# Tuning a helical minibinder against a phage protein

The binder covers a patch of β-strands and adjoining loops on a phage protein from Enterobacterales. The middle of this surface offers leucine, histidine, glycine and methionine, and its border carries several acidic side chains.

Target sequence: MTPLMYERVRDMMVTQVLPATVITQPRYWRDTKQPKAAFVVFSPSGGSAIRKDLGSEYMVKVDVIGPKDSDSVADEIANLILSFVQDNPMPNDCIGHIENVGGFPRPMLSAEGRVVYSLLFACLYGE

The starting design has 64 residues, arranged as two helices joined by a short loop.

Starting sequence: MSEEFRERLERLQRFERWFERFISRARRQAANDPEAAREVRRLERRLNRNLAQLARKVIEAAEQ

Predicted starting complex, target first:
């Protein structure tokens, strides 16, 4: 079975972008009870066929969730991801094209007091 | 030539090959649908902008 687009984006960012200390999760954030840990959560965020006969553009949401003891770590991770994607629109053979949508969003605060950035990417399959 | 130059040139070449295959398929699928053809041209413009960016990075690496 071919990995779904959000799984491809997760694998790419784990391999090429994120520090080893960042915890990544699919679909939903699950608090591991580590207040100093940062998380990045990868989920499908809809998408549309450009047309039925043209193939599909897949939207992937990437939620950056900072640690409880720092507001700036989420900023740093979000910037690292956005800068990498801007520089690498075809980061590997599995992702034909990836492009940020909406830029650098407003931060949110989780119920646990963590800074959250929800980033959005439009993706096309590679090989 | 530098390792950075080689890496960026390889990325550009991979993207060019993928882009040609993708857009050729999209154009064939849109052949009898003017609205779809317009959307393919819009997508092609987006992909061409990223191609130009990759090409600039190759040139910058070559000038180091």
């Amino acid at each position: 079975m071919t990995p779904l687009m959000y799984e491809r984006v997760r694998d790419m960012m784990v391999t090429q972008v994120l520090p080893a200390t960042v915890i990544t999760q699919p679909r939903y954030w699950r608090d591991t009870k580590q207040p100093k840990a940062a998380f990045v959560v990868f989920s499908p965020s809809g998408g549309s066929a450009i047309r039925k006969d043209l193939g599909s553009e897949y939207m992937v949401k990437v939620d950056v969730i900072g640690p409880k003891d720092s507001d700036s770590v989420a900023d740093e991770i979000a910037n690292l991801i956005l800068s990498f994607v801007q520089d690498n629109p075809m980061p590997n053979d599995c992702i034909g094209h990836i492009e940020n949508v909406g830029g650098f969003p407003r931060p949110m605060l989780s119920a646990e007091g963590r800074v959250v950035y929800s980033l959005l990417f439009a993706c096309l399959y590679g090989e | 030539m530098s390792e950075e130059f080689r890496e960026r040139l390889e990325r550009l070449q991979r993207f060019e090959r993928w882009f040609e295959r993708f857009i050729s398929r999209a154009r064939r699928q849109a052949a009898n649908d003017p609205e779809a053809a317009r959307e393919v041209r819009r997508l092609e413009r987006r992909l061409n902008r990223n191609l130009a960016q990759l090409a600039r990075k190759v040139i910058e690496a070559a000038e180091q």

Every structure and outcome here is computed, not measured, with variants judged by how a structure prediction model scores their interfaces. Each variant is made from the reference, the best design so far, and compared with it. All changes are in the binder.

1. W18E/L47N replaces a tryptophan in helix 1 with glutamate and a leucine in helix 2 with asparagine. The starting design cannot be placed reliably on the target, so the contacts of its residues are unknown. The variant is a poorer predicted binder. Its placement is also uncertain, although trading two hydrophobic side chains for polar ones plausibly removes surface that could be buried.

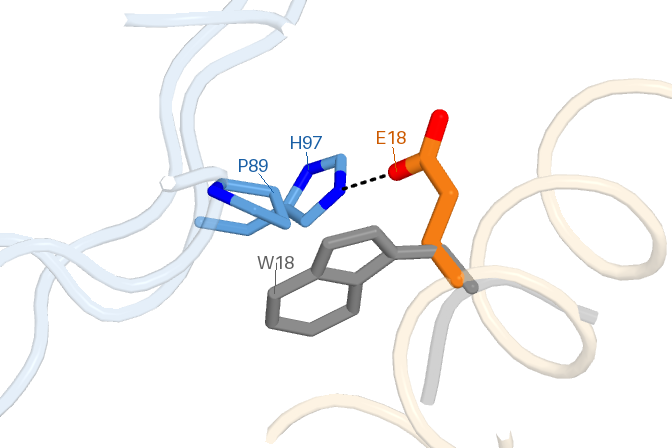
W18E near target Pro89 and His97, with the old binder laid onto the new pose; in the close-ups the old side chain is gray, the new one orange and the target's residues blue. Throughout, dashed lines are the polar contacts of just the one model drawn; the text follows the consensus of the predictions, so the two can differ.

2. A26Q puts a longer, polar side chain in place of a helix 1 alanine with no known partner. Predicted binding is about the same, and the change is not kept. Gln26 is modelled against target Leu54, with a hydrogen bond to the backbone of target Gly55, but these contacts bring no evident advantage in this sequence.

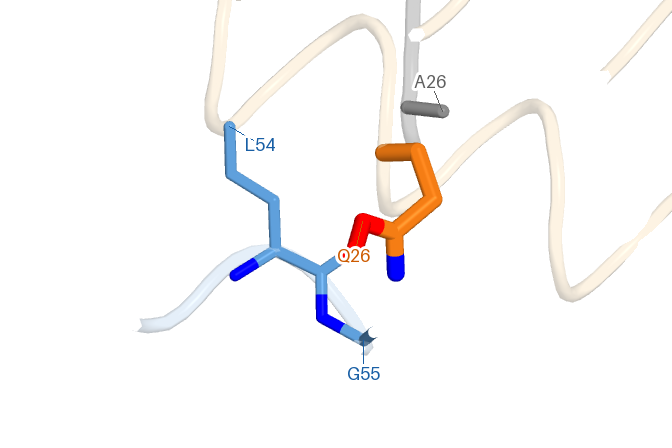
A26Q with target Leu54 and Gly55.

3. R11K/E39A/L43I exchanges one basic residue for another in helix 1, and removes a charge and swaps leucine for its isomer in helix 2. The old contacts are again undefined. The combination is computed to be neutral, leaving the reference as it is. No dependable binding mode emerges, so contacts cannot explain the result.

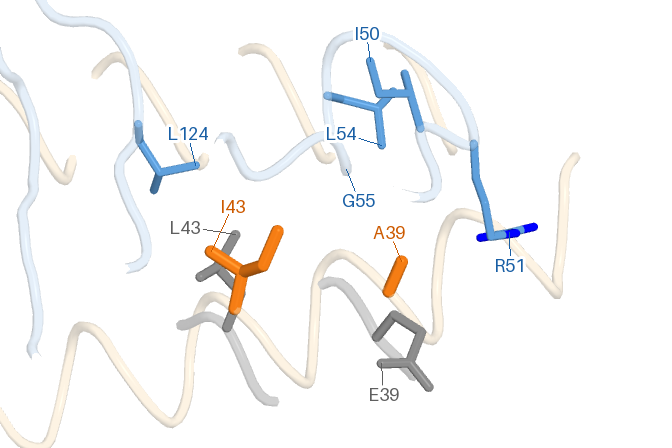
L43I and E39A with target Ile50, Arg51, Leu54, Gly55 and Leu124.

4. R46Y substitutes an aromatic ring for a helix 2 arginine whose partners are not established. This change is expected to reduce affinity. The variant has no reliable placement either, though losing a positive charge may be a disadvantage against so acidic a patch.

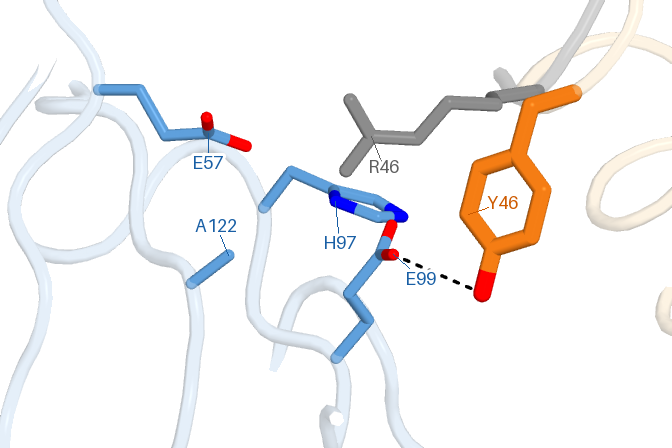
R46Y with target Glu57, His97, Glu99 and Ala122.

5. R8H/R14Q/N50M replaces two arginines in helix 1 and an asparagine in helix 2, none with assigned contacts. By the score, the variant is inferior to the reference. Its position on the target is unresolved, and the loss of positive charge cannot be separated from the arrival of methionine.

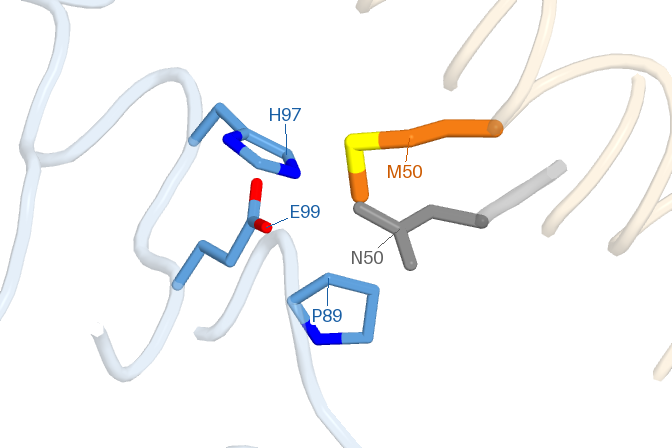
N50M with target Pro89, His97 and Glu99.

6. R8W/E39Q removes a positive charge from helix 1 and a negative one from helix 2, both at sites of unknown contact. Expected affinity is essentially unchanged, and the starting design remains the reference. The model still offers no trustworthy interface to interpret.

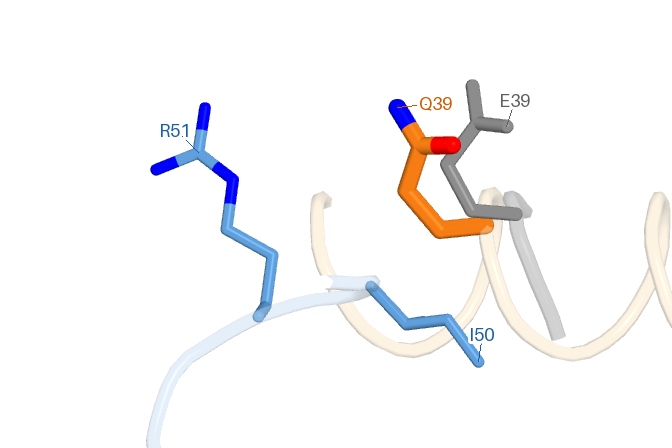
E39Q with target Ile50 and Arg51.

7. W18F/N50T introduces a smaller aromatic ring in helix 1 and a threonine in helix 2, replacing residues with no defined partners. The variant is predicted to bind more tightly and becomes the reference. The binder now takes a definite position: Phe18 rests on target Gly96, His97 and Leu124, while Thr50 touches target Pro89 and His97 and hydrogen-bonds to the latter. A phenyl ring probably fits the flat spot left by glycine, and threonine offers both a methyl group for packing and a hydroxyl for bonding. Either change, or both, could be responsible.

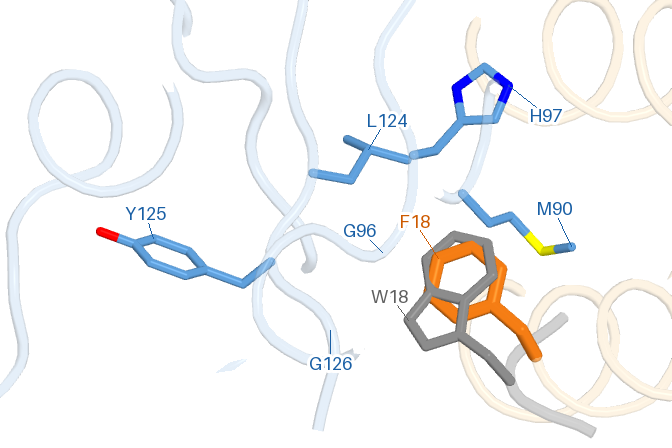
W18F with target Met90, Gly96, His97, Leu124, Tyr125 and Gly126.

8. R21Y/E39S/Q53L alters three polar residues. In the reference, Arg21 forms a salt bridge with target Glu127, Glu39 grazes target Ser48, and Gln53 hydrogen-bonds to the backbone of target Gln86. The set is computed to be unfavorable. Tyr21 and Ser39 find no lasting partner, Leu53 lies against target Pro89, and binder Arg42 and Arg46 lose their links to target Glu57 and His97, respectively. The added nonpolar contact apparently does not repay the lost polar ones.

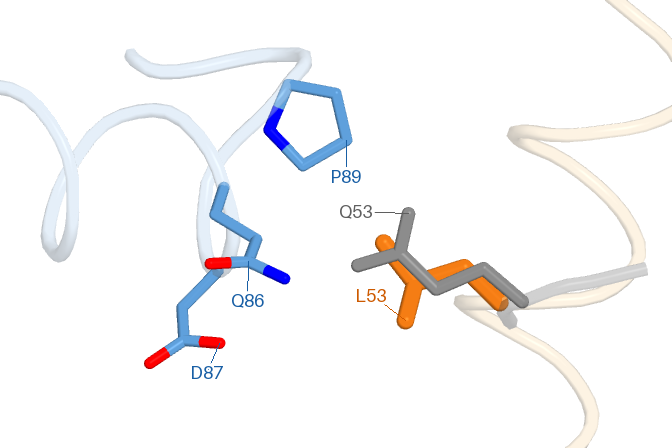
Q53L with target Gln86, Asp87 and Pro89.

9. F22Y/A36P/L47Q involves both helices. Phe22 sits against target Gly55 and Leu124, Leu47 meets target His97 and Leu124, and Ala36 has no consistent contact. The result is a much poorer predicted binder, which can no longer be placed with confidence. Making two neighbors of target Leu124 more polar may spoil the hydrophobic center, and proline may disturb helix 2, but their shares are unknown.

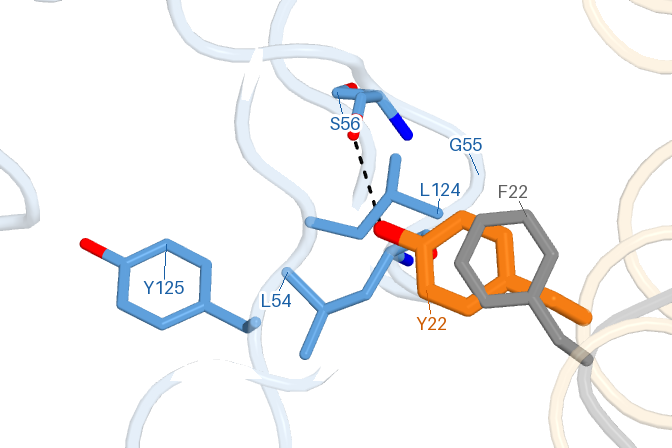
F22Y with target Leu54, Gly55, Ser56, Leu124 and Tyr125.

10. F15K/F18L replaces two rings on one face of helix 1. Phe15 contacts target Met90 and His97, and Phe18 covers target Gly96, His97 and Leu124. The pair is expected to reduce affinity sharply. The defined binding mode disappears, perhaps because lysine brings a charge into a packed region while leucine lacks the broad, flat face of a ring.

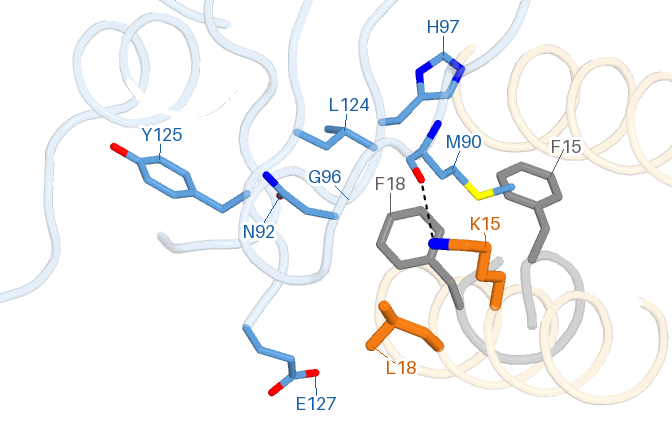
F18L and F15K with target Met90, Gly96, His97, Leu124 and their neighbors.

11. A26Q is now tried in the reference carrying W18F/N50T, where Ala26 only brushes target Leu54. The variant is far superior by the score and becomes the reference. Gln26 itself holds no steady contact, while Phe18 gains one with target Gly126, which hardly explains so large an effect. Since the same change is neutral in variant 2, its value seems to depend on the rest of the interface being in place.

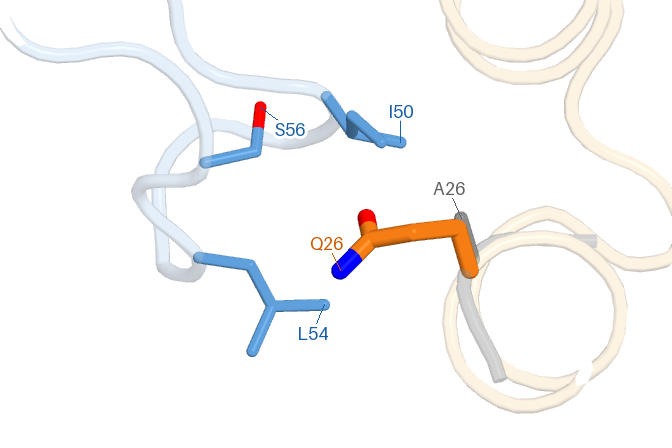
A26Q with target Ile50, Leu54 and Ser56.

12. Q29L/A37E/R49A changes Gln29, which leans on target Leu54; Ala37, which has no stable partner; and Arg49, which pairs with target Glu99. Together these are computed to be favorable, and all three are carried forward. Leu29 keeps the contact with target Leu54, probably a better match of two nonpolar side chains. Glu37 and Ala49 make no persistent contact, and Arg46 loses its hold on target His97 and its packing against target Glu99. Elsewhere, Arg8 and Arg11 gain salt bridges to target Asp87, and Gln26 bonds to the backbone of target Asp53. The gain may therefore reflect a small resettling of the whole binder.

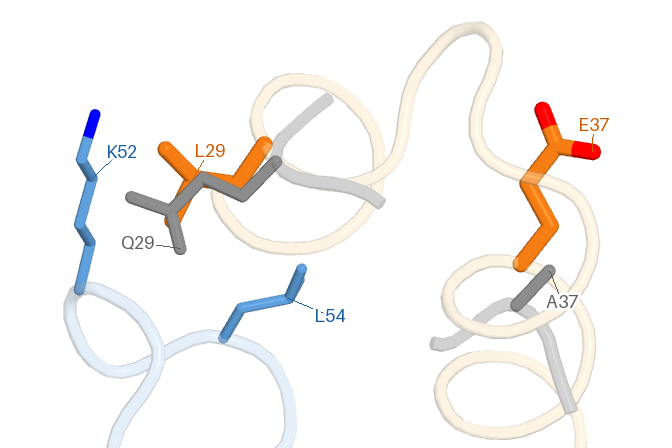
Q29L and A37E with target Lys52 and Leu54.

13. R8Q/L43I neutralizes Arg8, a partner of target Asp87, and reshapes Leu43, which lies on target Glu57 and Leu124. The variant is predicted to bind far more weakly. Ile43 keeps both neighbors, but Gln8 disengages. Arg11 trades its salt bridge to target Asp87 for a backbone hydrogen bond and releases target Asn88. Phe18 also leaves target Met90, although Arg14 gains packing there and Gln26 does so at target Gly55. Losing both bridges to Asp87 is a plausible cause, but a cost from isoleucine is not excluded.

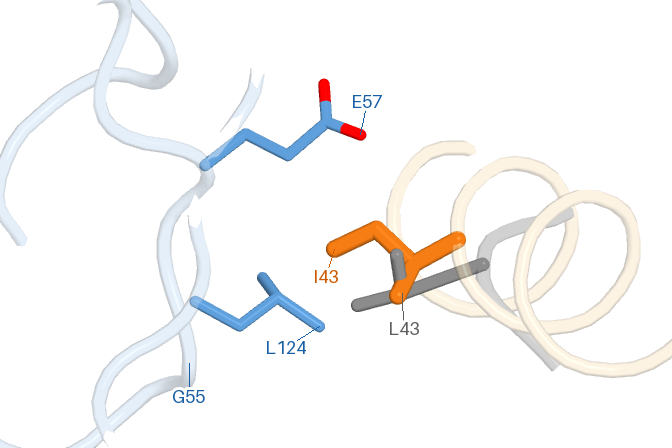
L43I with target Gly55, Glu57 and Leu124.

14. R11K shortens a basic side chain that pairs with target Asp87 and hydrogen-bonds to target Asn88. The score is comparable, so the reference keeps arginine. Lys11 retains the hydrogen bond but not the salt bridge, suggesting that this bridge is dispensable while Arg8 still supplies one.

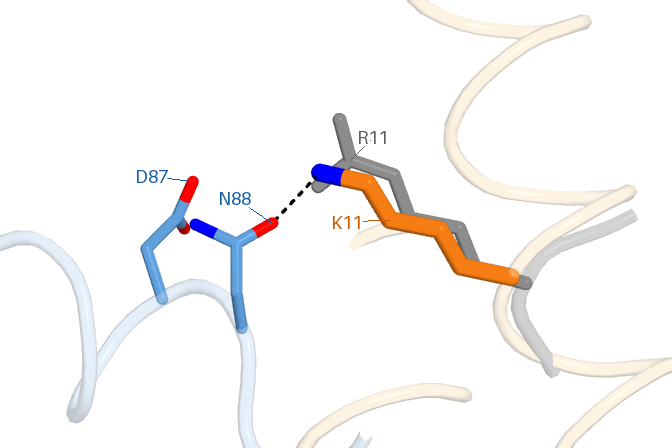
R11K with target Asp87 and Asn88.

15. F18S puts a small polar residue in place of the ring that spans target Met90, Gly96, Leu124 and Gly126. The change is computed to be strongly unfavorable. The binder has no reliable position afterward, and this time a single residue is responsible. Serine presumably leaves the central patch uncovered, in keeping with the poorer predictions for the variants containing glutamate or leucine here.

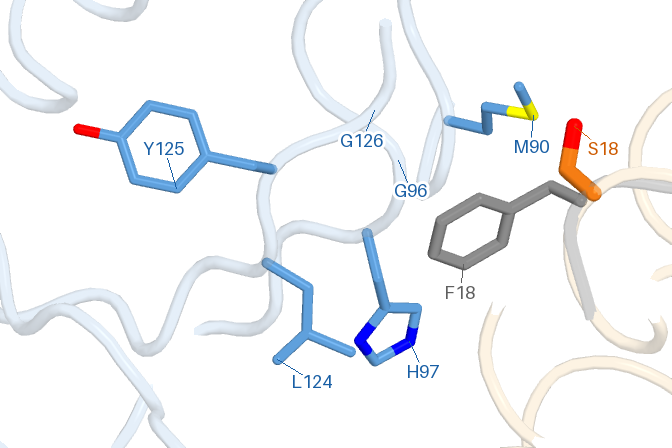
F18S, with the variant laid onto the earlier design's pose, near target Met90, Gly96, His97, Leu124, Tyr125 and Gly126.

16. E7L/F22Y/K57N changes Glu7, which has no regular contact; Phe22, which rests on target Leu124; and Lys57, which just reaches target Asp87. This variant is a poorer predicted binder than the reference. Tyr22 still meets target Leu124, and Leu7 and Asn57 have no steady partners. However, Arg8 and Arg11 lose their bridges to target Asp87, and Arg11 its bond to target Asn88. As in variant 13, the decline may stem from loosening this edge, though no single change can be blamed.

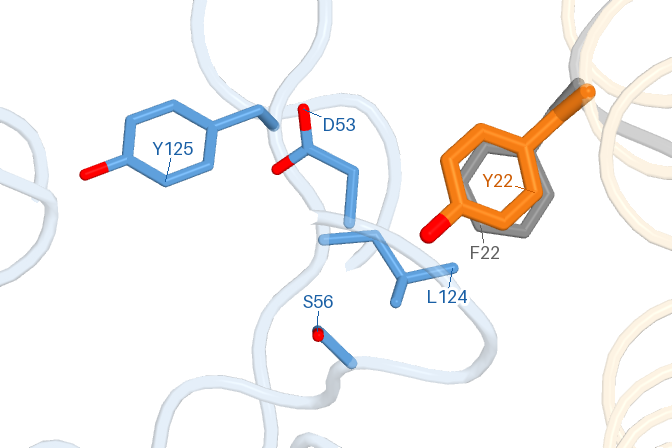
F22Y with target Asp53, Ser56, Leu124 and Tyr125.

The best design overall is variant 12, which carries W18F/A26Q/Q29L/A37E/R49A/N50T. It is a far better predicted binder than the starting design, and its interface is modelled with confidence.

Final sequence: MSEEFRERLERLQRFERFFERFISRQRRLAANDPEAEREVRRLERRLNATLAQLARKVIEAAEQ

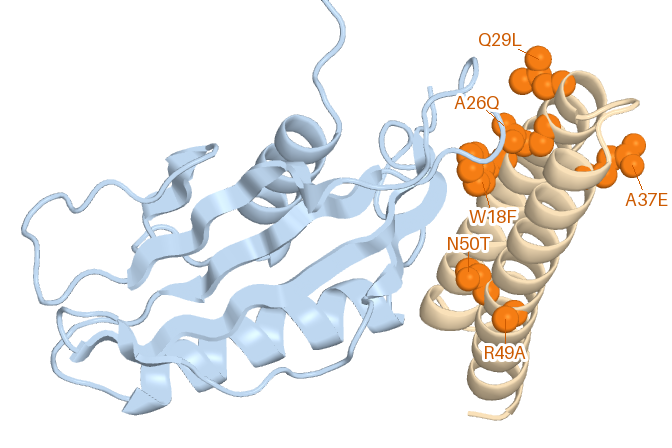
The final complex, with the target pale blue, the binder pale orange and the side chains that differ from the start as orange spheres.

Against this target, the predictions favor a nonpolar center built from both helices. Binder Phe15, Phe18, Phe22, Leu43 and Leu47 cover the region around target Met90, Gly96, His97 and Leu124, with the clearest evidence for phenylalanine at 18. Beside them, Thr50 supplies a compact hydrogen-bonding partner for target His97. Near the binder's loop, glutamine is favored at 26 once the center is established, and both it and the hydrophobic Leu29 meet target Leu54.

Around this center, the predictions favor basic side chains facing the target's acids: Arg8 and Arg11 at Asp87, Arg14 at Asp93, Arg21 at Glu127, and Arg46 at Glu57 and Glu99. Gln53 adds a hydrogen bond to the target's backbone. Lysine serves about equally well at 11, and the best design does without Arg49. The changes to avoid are a small polar residue at 18 and, on the less direct evidence of combined changes, added polarity at 15, 22 or 47, or anything that breaks both salt bridges to target Asp87.